# Side-chain changes in a nanobody against UPF0250 protein J057_03875

The target is UPF0250 protein J057_03875 from Gammaproteobacteria.

Target sequence: MSEPQPPKIEFPCDYVIKVIGNAAPDFQEFVVEVVERHAPGITEADVTLNESRQGRFTSVQVKIVATGEPQLKALFEELKASGRVHMVL

Starting nanobody, numbered sequentially along the chain: EVQLVESGGGVVQPGGSLRLSCAASGFTLSIVINYWYRQAAGIERELIASILTPEVIHYVDSVKGRFTISRDNSENTMYLQMNSLRAEDTGLYYCAADDLLLNPPPFYWGQGTLVTVSS

Structure prediction before any mutation:
Amino acid sequence: MSEPQPPKIEFPCDYVIKVIGNAAPDFQEFVVEVVERHAPGITEADVTLNESRQGRFTSVQVKIVATGEPQLKALFEELKASGRVHMVL
Amino acid sequence: EVQLVESGGGVVQPGGSLRLSCAASGFTLSIVINYWYRQAAGIERELIASILTPEVIHYVDSVKGRFTISRDNSENTMYLQMNSLRAEDTGLYYCAADDLLLNPPPFYWGQGTLVTVSS
Repeated sequence: MSEPQPPKIEFPCDYVIKVIGNAAPDFQEFVVEVVERHAPGITEADVTLNESRQGRFTSVQVKIVATGEPQLKALFEELKASGRVHMVL
Repeated sequence: EVQLVESGGGVVQPGGSLRLSCAASGFTLSIVINYWYRQAAGIERELIASILTPEVIHYVDSVKGRFTISRDNSENTMYLQMNSLRAEDTGLYYCAADDLLLNPPPFYWGQGTLVTVSS
């Protein structure tokens, strides 16, 4: 490698937002609805759902096209402010 | 390579204390669900405590108020502080991790550390 890569992200880019909260019948729908408002065009193929072994938690992972840091920040803040999310990555 | 390695087990008198450690390698402990399980002879392995974040912790009733789960993210290590130990706490103690962010989601186990509470 002739030079180190700069630490900056070029937009637009693919980004997988990863959201963990308490398991609930509507949690997937809730997460997708919030993400859609900030990154429209989500299809079923963009969404992955996993459940914890003890059944207490669900992860929802959504592939989006990230268009800038302000978009990601607004999305992250809305998810955290909902009171339903324990972790957003 | 993913590993969970428990330590801190031993022999202690009733009313005594032990601190168990679970050191993780190959993944970051703070972004997965961490568990402590125990197994007494002839009984199925039972969940006793779990942590997702410092604000999201669960204990079963039989250990609540006596055991404290915690995590040191800089050391990638989980702990179980066990106080007021009783004979019925004797068993093999396992840490475990449930990584919901991978597909398929793996579940990792440690090898266990033995706790014996006896006079």

All structures and binding effects described here are computed, and it would take experiments to confirm them.

1. The change F107→E replaces a ring in the binder's CDR3 loop that rests against target R53. It is predicted to be neutral, so the starting design remains the running best. The glutamate still touches R53 and adds a salt bridge, which may compensate for the missing ring, though neighbouring contacts shift too.

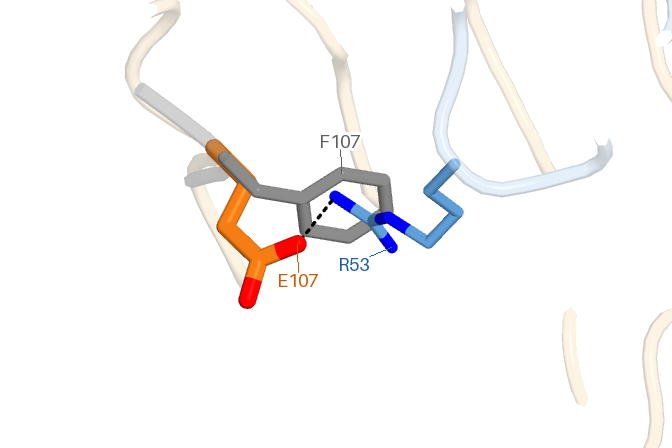
F107→E beside target R53, with the old side chain in gray, the new one in orange and the target in blue. In every panel, a dashed line is a polar contact in that particular model; the description keeps to bonds found in a majority of the models.

2. In CDR2, L52→V shortens a side chain that lies against target F57, H86 and M87. Predicted affinity is far lower. Valine reaches the same residues, perhaps less snugly, while binder Y35 loses target Q54 and binder L101 picks up target L89.

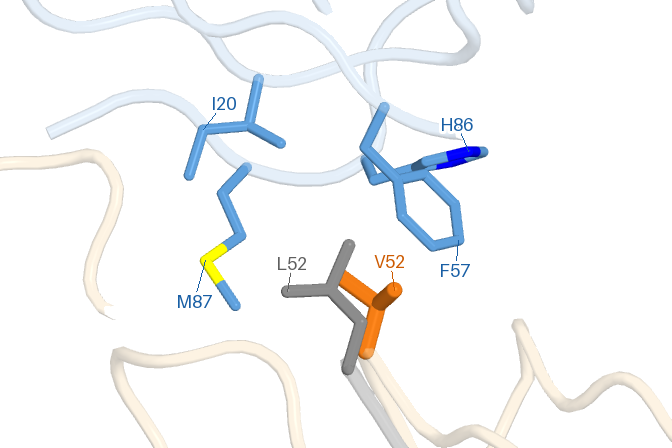
L52→V with target I20, F57, H86 and M87.

3. This variant pairs L52→T with V56→W; both original residues touch target F57 and H86, and the leucine also meets M87. Predicted affinity is about the same, and neither change is kept. Threonine retains leucine's partners and adds a hydrogen bond to H86, while tryptophan lies against target G83 and H86. Either might offset the loss of leucine, but their effects cannot be separated.

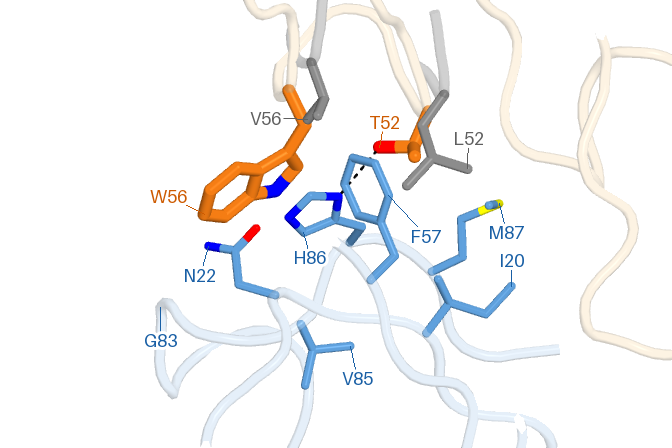
L52→T and V56→W with target residues including F57, G83, H86 and M87.

4. I31→F alters a CDR1 residue that only grazes target M87 and L89, and F107→W enlarges the ring on target R53. The pair brings a large predicted loss. Phenylalanine brushes only M87, and tryptophan stays on R53. Such small differences in contact explain neither the loss nor which change causes it.

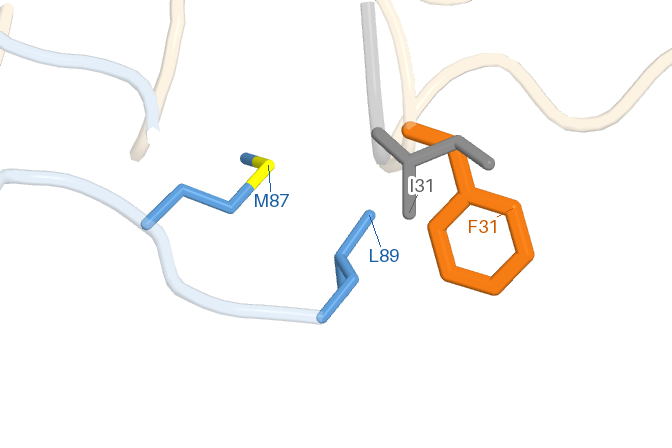
I31→F near target M87 and L89.

5. D98→L replaces a CDR3 aspartate that touches target S52 and hydrogen-bonds to the backbone of target R53. The variant is a far poorer predicted binder and cannot be placed reliably on the target. Leucine's side chain cannot form that hydrogen bond, which may remove an important anchor.

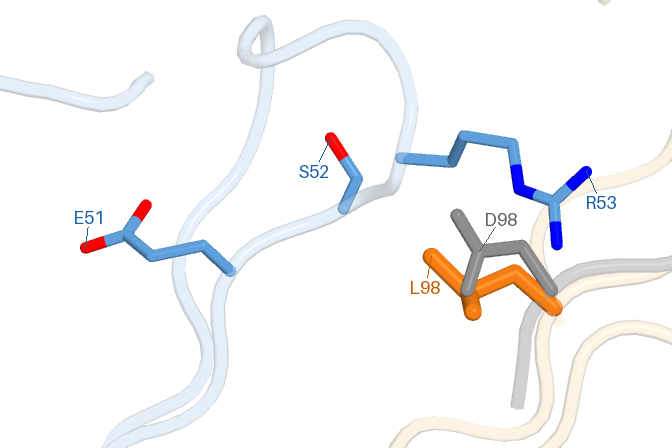
D98→L laid onto the earlier design's pose, with target E51, S52 and R53.

6. L52→H puts a polar ring where leucine meets target F57, H86 and M87. This is predicted to be strongly deleterious. The binding arrangement becomes uncertain, so no new contacts can be read, but histidine may suit this largely nonpolar patch poorly in both shape and polarity.

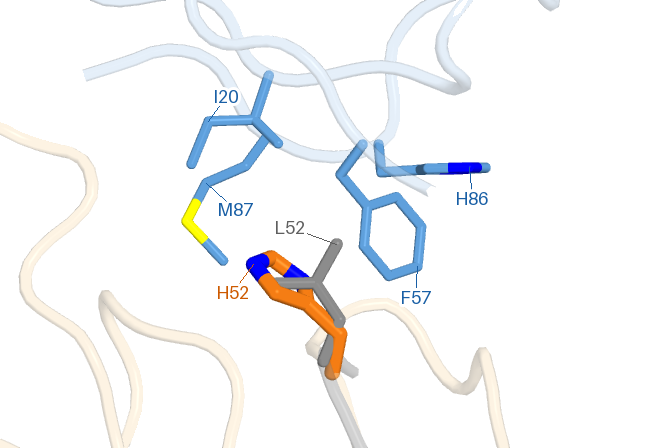
L52→H superimposed on the earlier pose, with target I20, F57, H86 and M87.

7. D98→T substitutes a small, hydroxyl-bearing residue for the aspartate beside target S52 and the R53 backbone. Predicted affinity is much lower, and no dependable complex emerges. Taken with the leucine result, this suggests that the position needs the reach or charge of a carboxylate, a good hydrogen-bond acceptor.

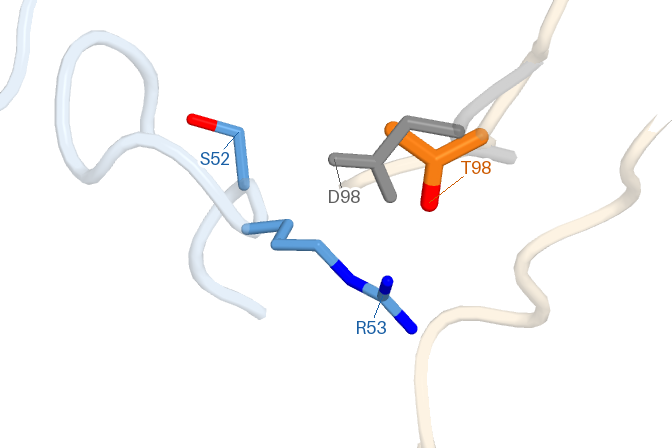
D98→T laid onto the earlier pose, beside target S52 and R53.

8. In CDR1, I33→S exchanges the isoleucine resting on target F57 for a small polar residue. The predicted loss is large, and the binder's placement is unresolved. Serine probably offers too little nonpolar surface to cover the aromatic ring.

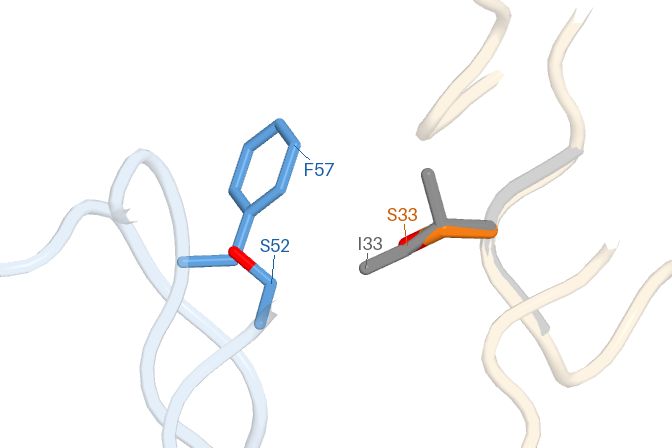
I33→S superimposed on the earlier pose, near target S52 and F57.

9. Two tyrosines enter together: L52→Y, where leucine touches target F57, H86 and M87, and P105→Y, where proline touches target N50. The result is a much poorer predicted binder with no trustworthy bound structure. Crowding at either site or altered CDR3 geometry could be responsible.

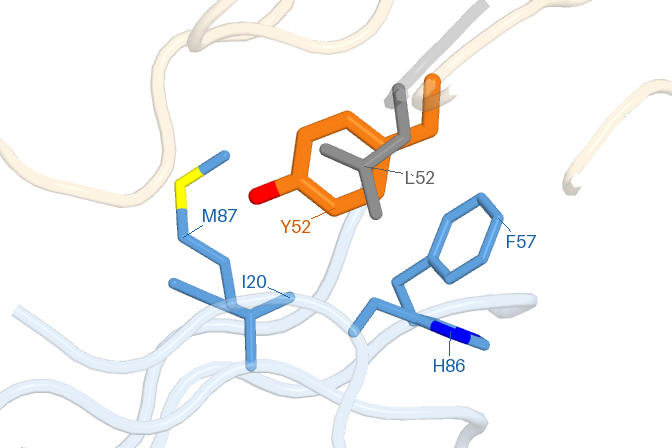
L52→Y with target I20, F57, H86 and M87.

10. P105→H, made alone, replaces the CDR3 proline against target N50. Predicted affinity is lower. Histidine keeps that contact, but binder H58 loses its hydrogen bond to target R56. Because proline restricts the backbone, it may help hold the loop in a shape that seats the whole binder well.

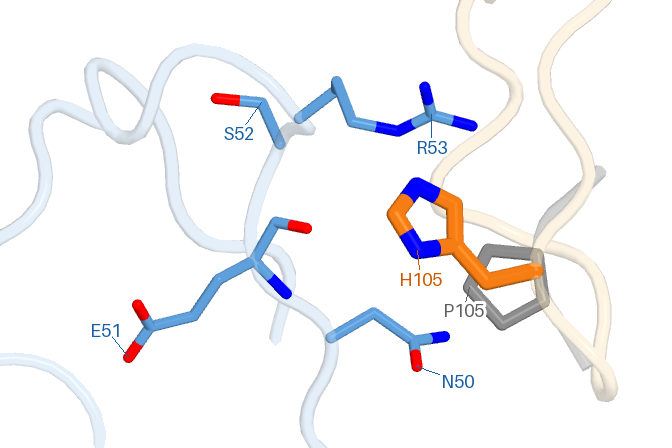
P105→H alongside target N50, E51, S52 and R53.

11. F107→L trades the ring on target R53 for an aliphatic side chain. The change is predicted to be deleterious. Leucine still meets R53, and the backbone of binder P105 gains a hydrogen bond to it, but binder D98 slips off target S52. Arginine may prefer a flat ring or an opposite charge, and leucine offers neither.

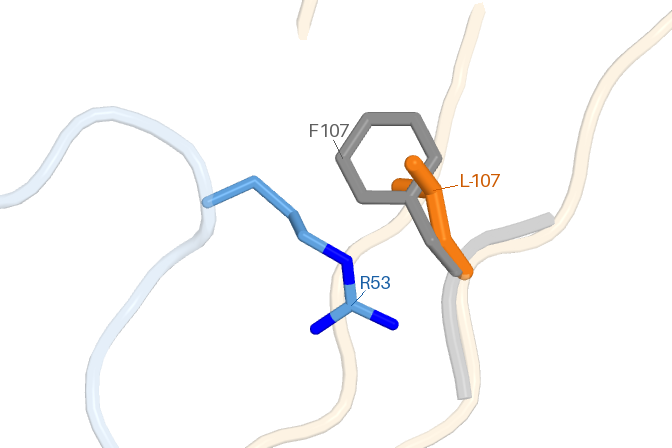
L107 replacing F107 (F107→L) beside target R53.

12. L52→I moves the branch point of the side chain touching target F57, H86 and M87. A large predicted loss follows. Isoleucine keeps F57 and H86 but misses M87, while binder L101 gains target L89. Since the two side chains match in size, shape seems to matter beyond hydrophobicity, as valine also suggests.

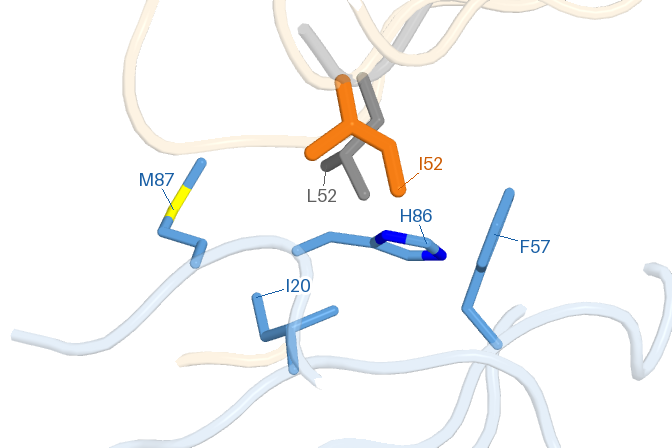
L52→I with target I20, F57, H86 and M87.

13. P106→K replaces a CDR3 proline that has no persistent contact with the target. Predicted affinity is higher, and this variant becomes the running best. Lysine makes no lasting contact either, so direct interactions do not explain the gain. Altered loop flexibility or overall charge might contribute.

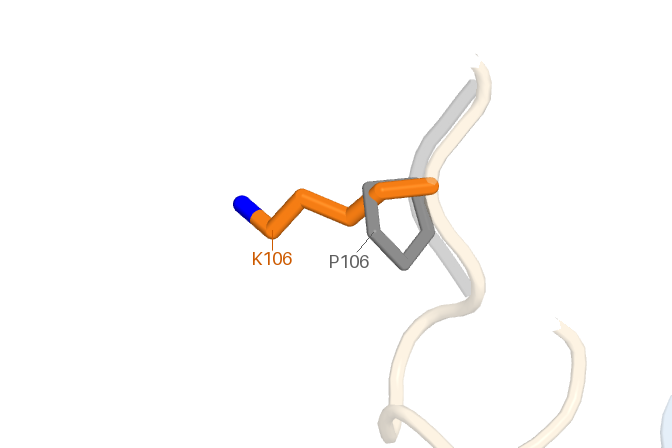
P106→K, with no target residue close enough to be drawn.

14. With K106 in place, L100→H is combined with L102→T. Binder L100 lies against target E51, S52, F57, T58 and S59, and its backbone hydrogen-bonds to N50, S59 and Q61; binder L102 bonds to N50 through its backbone. The pair is predicted to be strongly deleterious. Histidine gains target I20 and a side-chain bond to S59 but gives up E51, F57, T58 and Q61, whereas threonine preserves the N50 bond. That casts suspicion on position 100 without isolating it.

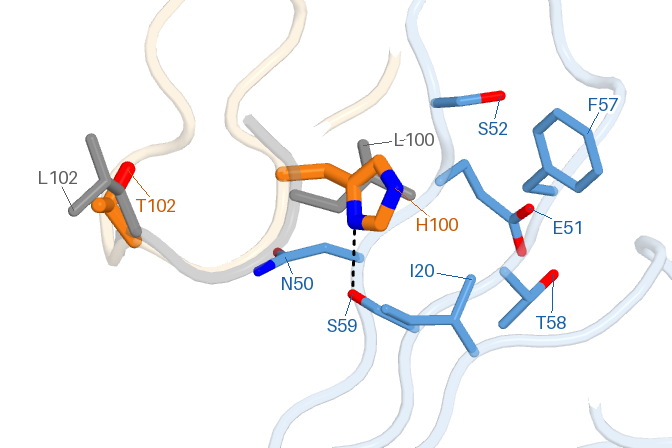
L100→H and L102→T with target residues including I20, N50, S52, F57 and S59.

15. I33→L reshapes the side chain on target F57 while keeping it hydrophobic. This variant is a poorer predicted binder. Leucine still touches F57, but binder L100 loses target E51. The penalty is milder than with serine, suggesting that nonpolar bulk does part of the job and isoleucine's shape adds to it.

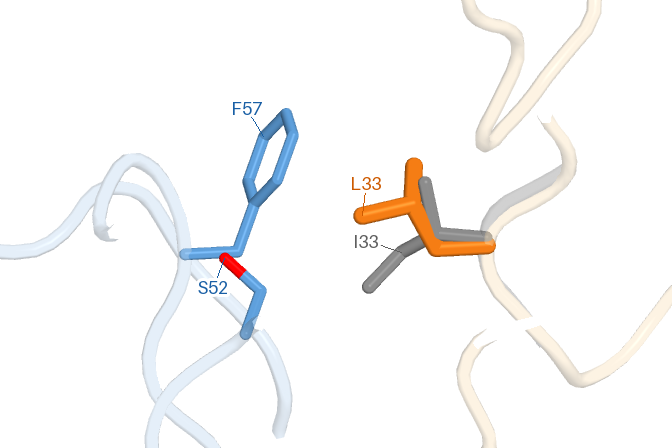
I33→L near target S52 and F57.

16. V32→T alters a CDR1 residue without a consistent target partner, and L102→S alters a residue whose backbone bonds to target N50. Together they give a predicted gain, and both join K106 in the running best. Threonine still has no regular partner, serine keeps the backbone bond, and binder L101 now also rests against target Q61. Shedding hydrophobic surface that the interface does not use may help, but neither change can be credited alone.

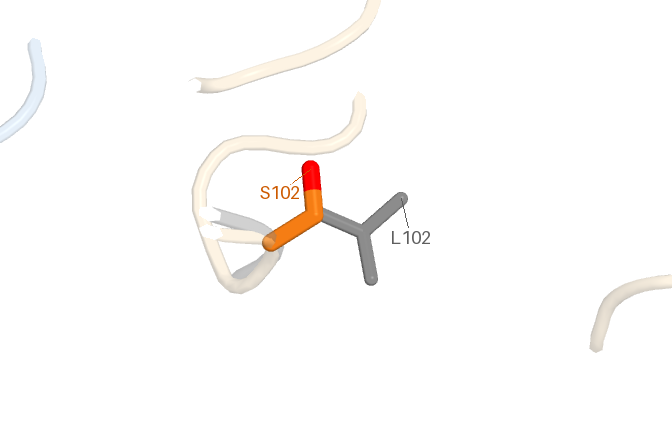
L102→S, with no target residue near enough to be shown.

17. L100→G removes the side chain that sits among target E51, S52, F57 and S59. Predicted affinity is far lower. Glycine retains backbone bonds to target N50 and S59, but the packing disappears, and binder S102 and N103 lose their hydrogen bonds to N50. Leucine probably both fills this site and steadies the neighbouring loop.

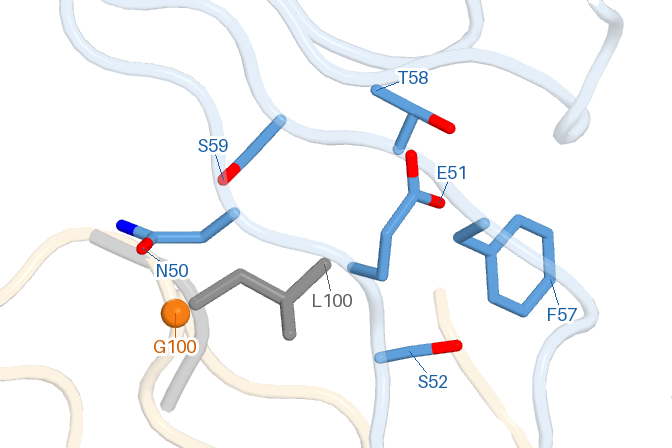
L100→G among target N50, E51, S52, F57, T58 and S59.

18. D98→E lengthens the acidic side chain that touches target S52 and bonds to the R53 backbone. It is predicted to be beneficial and enters the running best. Glutamate keeps both interactions and also lies against R53, while binder L100 adds packing with target N50. The extra methylene may improve the fit while preserving the carboxylate that leucine and threonine lack.

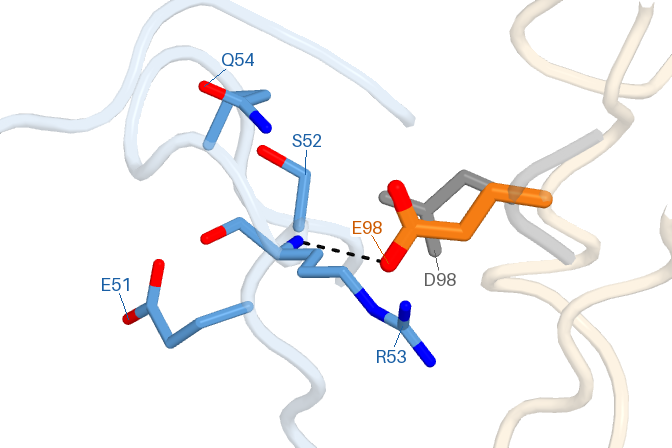
D98→E with target E51, S52, R53 and Q54.

19. I31→T puts a smaller, more polar residue where isoleucine now rests on target L89. The change is predicted to be neutral and is not kept. Threonine maintains the contact, so the full bulk of isoleucine appears unnecessary here.

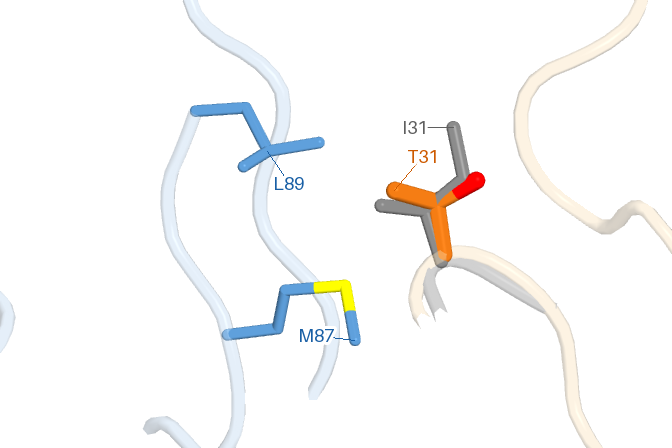
I31→T near target M87 and L89.

The best design overall is variant 18, which carries V32→T, D98→E, L102→S and P106→K. It is a far better predicted binder than the starting design, and its interface is modelled with confidence.

Final sequence: EVQLVESGGGVVQPGGSLRLSCAASGFTLSITINYWYRQAAGIERELIASILTPEVIHYVDSVKGRFTISRDNSENTMYLQMNSLRAEDTGLYYCAAEDLLSNPPKFYWGQGTLVTVSS

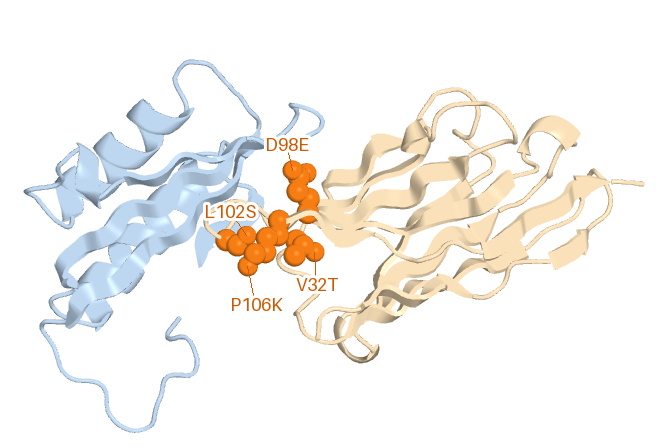
The whole final complex, with the target in pale blue, the binder in pale orange and side chains that differ from the start as orange spheres.

Against this target, the predictions favor closely fitted hydrophobic side chains around target F57: isoleucine at binder position 33 and leucines at 52 and 100. They also favor a carboxylate at binder position 98 facing the target R53 backbone, with glutamate ahead of aspartate. Backbone hydrogen bonds from binder residues 100 to 102 attach CDR3 to target N50, S59 and Q61. Binder Y35, Y37 and L47 meet target Q54, and binder H58 meets target R56, although no variant tests those positions.

Elsewhere on the binder, the predictions favor proline at 105 and phenylalanine or glutamate over leucine at 107. There is room for polar residues where side chains make little contact, as with lysine at 106 and the pairing of threonine 32 with serine 102. The changes to avoid, on these predictions, are removing the acid at 98, stripping hydrophobic bulk from 33 or 100, and making lone substitutions at 52. Even exchanging leucine and isoleucine at 33 or 52 lowers predicted affinity.